Engineer: The target is a dehydratase from Hyphomicrobiales: MMGLFLEEFTPGQVFPLGSYTFTAENIRAYSTAFAPVGFHMNADQAEKGLFGKTAAAGFHTCSGWMSCFVASNSKARAQRADKGEALPEIGPSPGIAKVRWPRPVHAGEAISYHTRVVAARLLNSRPGWGMVTFLNEGHNPKGDVVMSFEGKVLVQARSP

The starting minibinder is: MKDDIIQLLKFMFSMMTQMLKELKKDGSVSDKTIKKMAKHFKEMMKDFAKKYGFDNFEFEFEF

Analyst: All structures and binding effects here come from computation rather than measurement.

Engineer: What do L20F and E22H do to the binder?

Analyst: Predicted affinity is about the same, so the starting design remains the current lead. In helix 1, Phe20 rests on the target's Phe59 as Leu20 does. His22 reaches the target's Val99, whereas Glu22 only grazes Ile96.

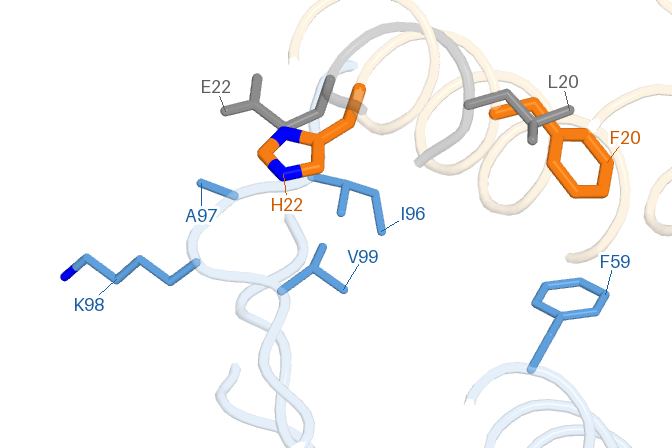
L20F and E22H near the target's Phe59 and Val99, with old side chains gray, new ones orange and target residues blue. The close-ups each come from a single predicted structure, whose polar contacts are dashed; the text goes by what most predictions agree on, which may be fewer bonds.

Engineer: And M44H, in helix 2?

Analyst: It ranks about level and is not kept. Met44 lies against the target's Ser63 and Met66, while histidine just brushes Met66, so that packing seems dispensable.

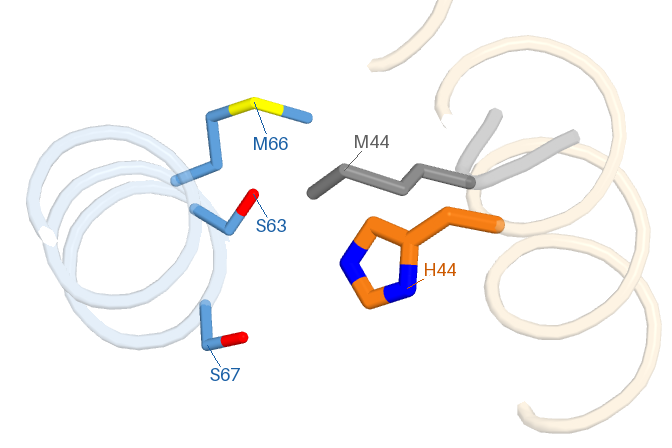
M44H beside the target's Ser63, Met66 and Ser67.

Engineer: What about F41E?

Analyst: It is a poorer predicted binder, with no reliable pose. Phe41 covers the target's Phe59 and Met66, a greasy surface where burying a charge is probably costly.

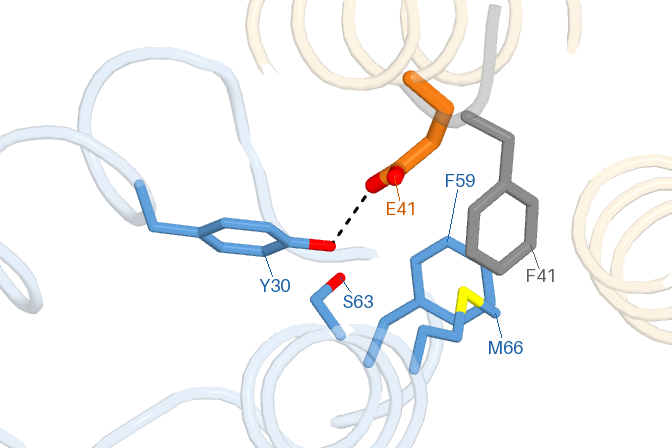
F41E with the target's Phe59 and Met66.

Engineer: How do L8V, M12R, T33N and H40D fare together?

Analyst: Predicted affinity is far lower, and the binder's placement becomes uncertain. In the current lead, Leu8 touches the target's Asn73 and Ser74, Met12 its Met66 and Val70, Thr33 its Val37, and His40 its Tyr30 and Phe34. New charges beside nonpolar groups could be responsible, but no mutation is isolated.

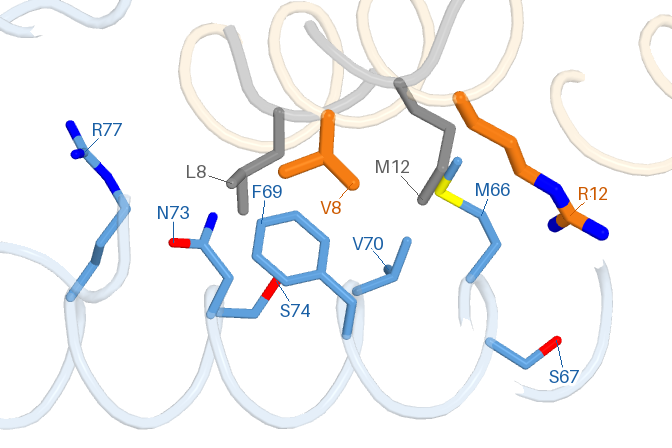
L8V and M12R near the target's Met66, Val70 and Ser74.

Engineer: What happens with M15A?

Analyst: It is expected to reduce affinity sharply, and yields no dependable pose. Met15 fits among the target's Trp65, Ser93, Ile96 and Phe149. Alanine presumably leaves that largely hydrophobic pocket empty.

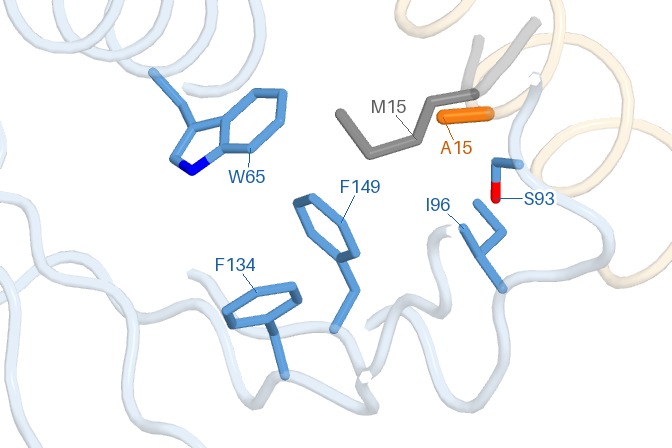
M15A among the target's Trp65, Ile96 and Phe149.

Engineer: And Q7H with L23Q?

Analyst: The pair is expected to hurt, leaving the pose in doubt. Gln7 hydrogen-bonds to the target's Ile90 backbone, and Leu23 skims its Phe59. Disturbing that bond or adding polarity beside the ring could each matter.

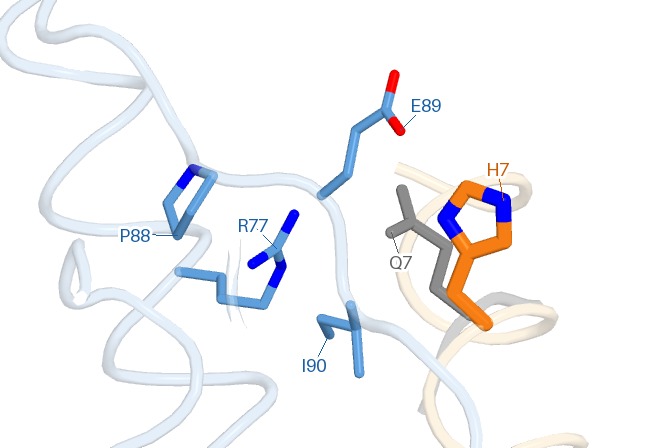
Q7H by the target's Glu89 and Ile90.

Engineer: What does M37Q do?

Analyst: Predicted affinity is higher, making this the current lead. Like methionine, Gln37 in helix 2 leans on the target's Phe59, but its amide also hydrogen-bonds to Tyr30, a likely source of the gain. Elsewhere, the binder's Tyr52 gains a hydrogen bond to the target's Ser74.

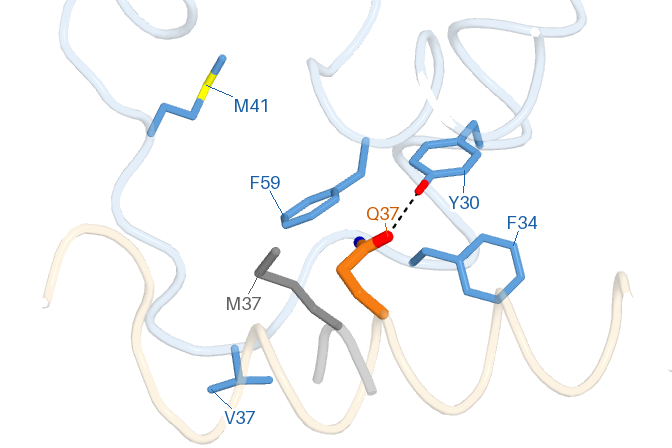
M37Q with the target's Tyr30 and Phe59.

Engineer: How about adding M19L and L23V?

Analyst: This design ranks higher and becomes the current lead. Leu19 keeps methionine's contacts with the target's Cys62, Val99 and Phe149, trading Ile96 for Phe59. The smaller Val23 retains the target's Phe59 but loses Trp101. Both remain hydrophobic and may simply fit better, though their contributions cannot be separated.

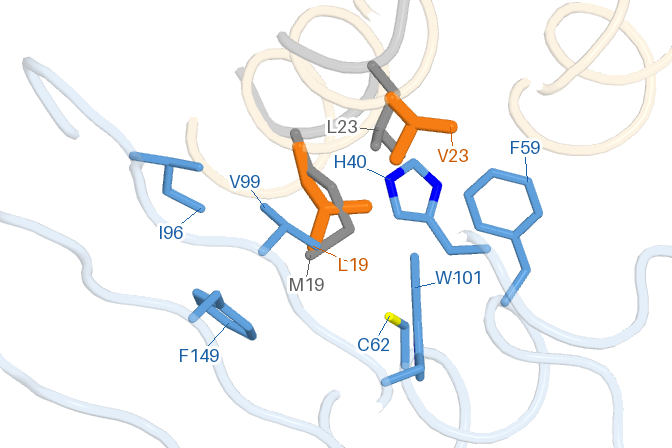
M19L and L23V near the target's Phe59, Val99 and Phe149.

Engineer: What comes of F11Q with Q18E?

Analyst: They are expected to enhance affinity, and both join the current lead. Gln11 gives up phenylalanine's contacts with the target's Phe69, Pro92 and Ser93, keeps Ile90 and Val153, and hydrogen-bonds to the Gly91 and Leu154 backbone. Glu18 extends from the target's Ile96 to Pro94 and Gly95. Satisfying exposed backbone groups plausibly helps, but either mutation could contribute.

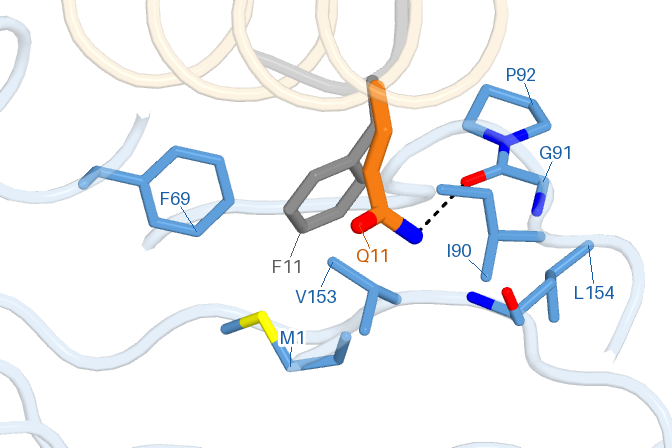
F11Q with the target's Ile90, Gly91 and Leu154.

Engineer: And Q11N?

Analyst: Predicted affinity is lower, so glutamine stays. Asn11 bonds to the target's Gly91 and Ser93 backbone but loses Ile90, Val153 and Leu154, and the binder's Gln7 loses its bond to Ile90. The amide apparently needs glutamine's reach.

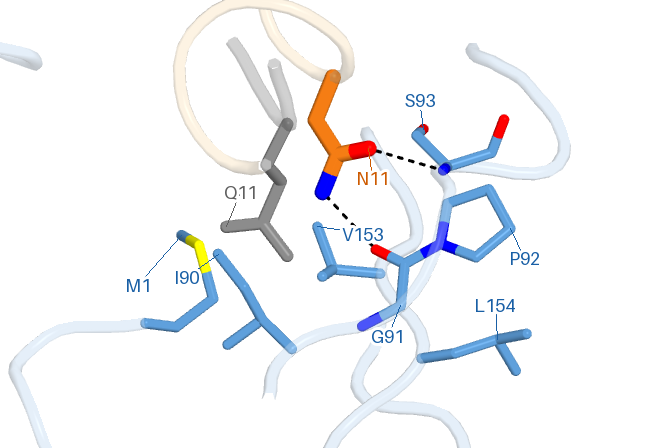
Q11N near the target's Gly91, Ser93 and Val153.

Engineer: What about D3K and M12A?

Analyst: That design ranks lower and is set aside. Neither Asp3 nor Lys3 holds a stable target contact. Met12 spans the target's Trp65, Met66, Phe69 and Val70, while alanine reaches only Phe69. Lost packing may matter, but the pair leaves the cause open.

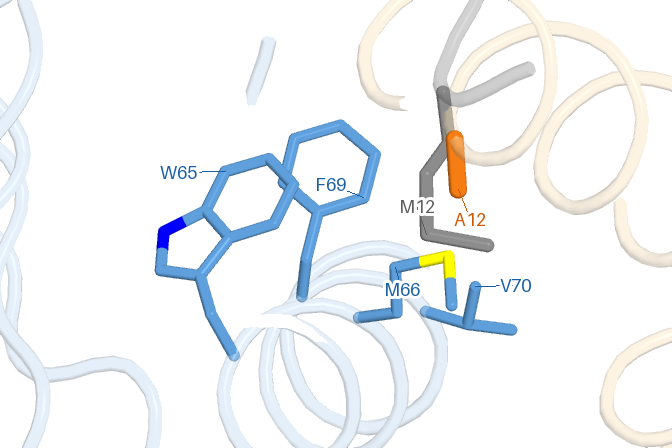
M12A facing the target's Trp65, Met66, Phe69 and Val70.

Engineer: How does Q11I compare?

Analyst: It is a much poorer predicted binder. Ile11 nestles against the target's Ile90, Gly91 and Pro92, but its side chain cannot form glutamine's hydrogen bonds. Together with the phenylalanine and asparagine results, this suggests the site favors both length and a polar tip.

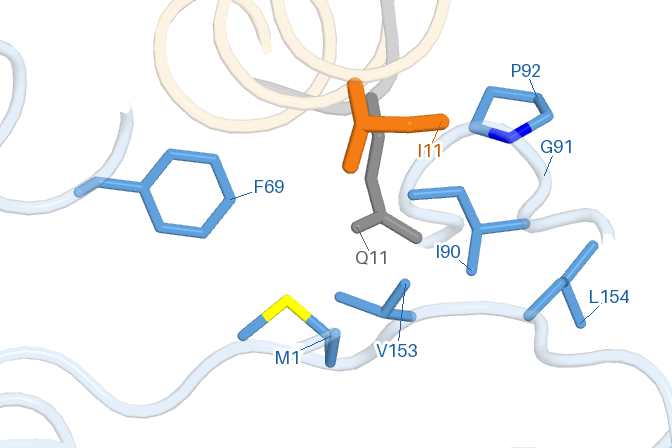
Q11I beside the target's Ile90, Gly91 and Pro92.

Engineer: And D4S with T33M?

Analyst: Predicted affinity is essentially unchanged, and the current lead stands. Ser4 replaces a salt bridge to the target's Arg77 with a hydrogen bond. Thr33 scarcely meets the target, whereas Met33 lies along Ala35, Pro36 and Val37, without evident net benefit.

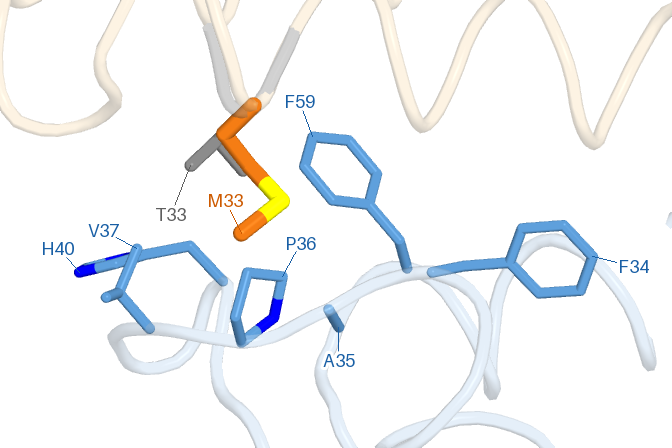
T33M near the target's Ala35, Pro36 and Val37.

Engineer: What do L19A and E22V do?

Analyst: They are expected to hurt badly, and no trustworthy pose emerges. In the current lead, Leu19 sits among the target's Cys62, Ile96, Val99 and Phe149, and Glu22 lies on Ala97 and Val99. A cavity at position 19 is a plausible cause, though E22V may share the blame.

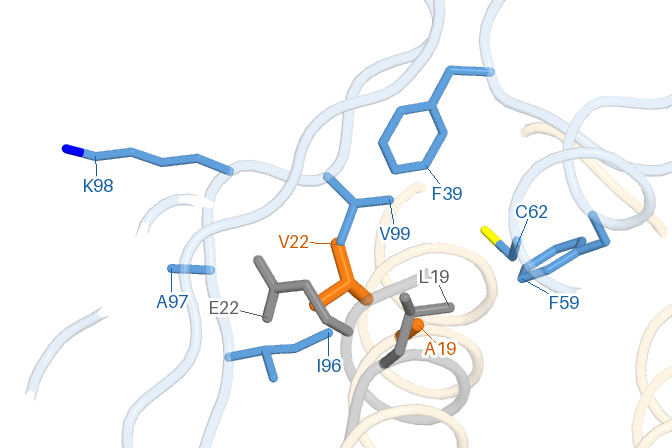
L19A and E22V with the target's Cys62, Ile96 and Val99.

Engineer: How about T33E and M44Q?

Analyst: The design ranks lower and is dropped. Glu33 only grazes the target around Phe34. Gln44 keeps methionine's packing and adds hydrogen bonds to the target's Ser63 and Ser67, while the binder's His40 loses its own to Ser63. These contacts do not clearly explain the decline.

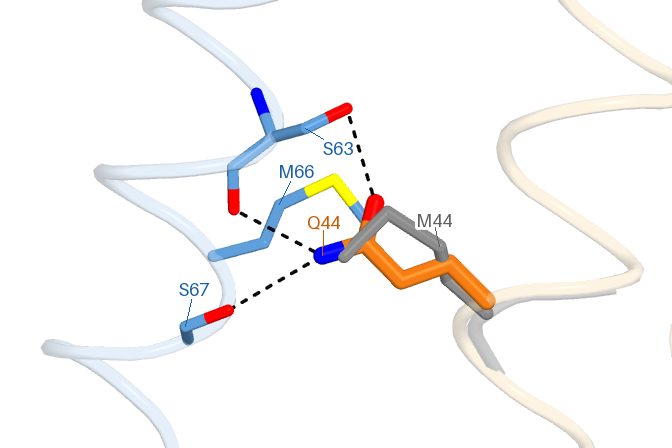
M44Q by the target's Ser63, Met66 and Ser67.

Engineer: And D4S, I5N, M12A and M45L together?

Analyst: This is a better predicted binder and becomes the current lead. Ser4 hydrogen-bonds to the target's Arg77 in place of the salt bridge, and Asn5 to Ser74, which isoleucine merely touches. Ala12 again reaches only the target's Phe69, and Leu45 preserves the Met66 contact. No mutation earns sole credit, but methionine at position 12 is evidently not essential in this setting.

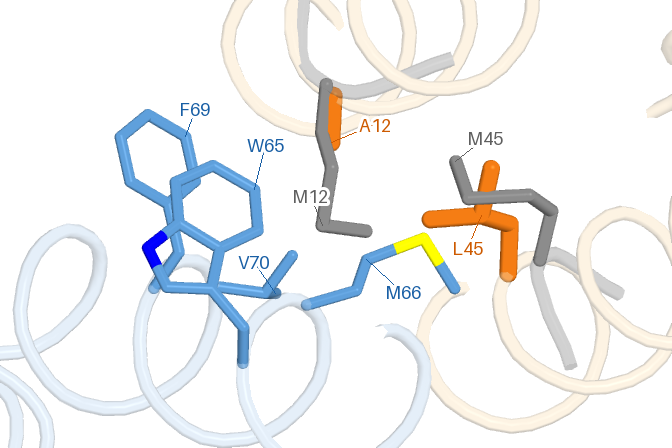
M12A and M45L near the target's Met66 and Phe69.

Engineer: Which design is best overall?

Analyst: That last one, which ranks far higher than the start and has a confidently predicted interface. It carries D4S, I5N, F11Q, M12A, Q18E, M19L, L23V, M37Q and M45L: MKDSNIQLLKQAFSMMTELLKEVKKDGSVSDKTIKKQAKHFKEMLKDFAKKYGFDNFEFEFEF

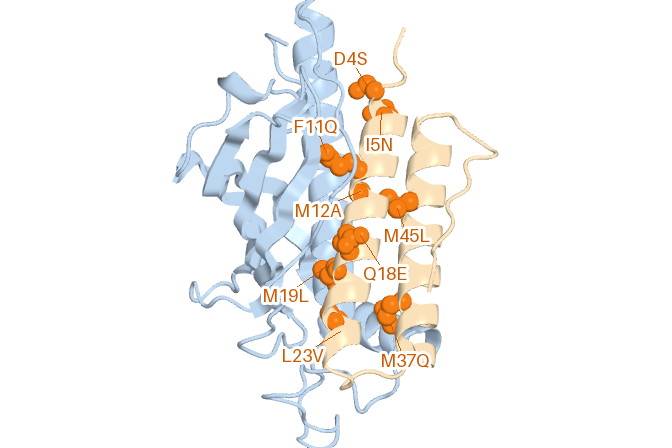
The final complex, with the target pale blue, the binder pale orange and side chains that differ from the start as orange spheres.

Engineer: What does this target want from a binder?

Analyst: The predictions favor a hydrophobic core: Met15 against the target's Trp65 and Ile96, Leu19 against its Cys62 and Phe149, and Phe41 against its Met66. Around that core they favor well-placed polar groups, notably Gln11 at the target's Gly91 backbone and Gln37 at its Tyr30. The best design also bonds Gln7 to the target's Ile90 backbone, and Ser4 and Asn5 to its Arg77 and Ser74, though their separate value is unresolved.

They disfavor shrinking Met15 and probably Leu19, putting glutamate at position 41, and replacing Gln11 with a shorter or purely nonpolar side chain. Extra contacts at positions 33 and 44 bring no evident predicted gain.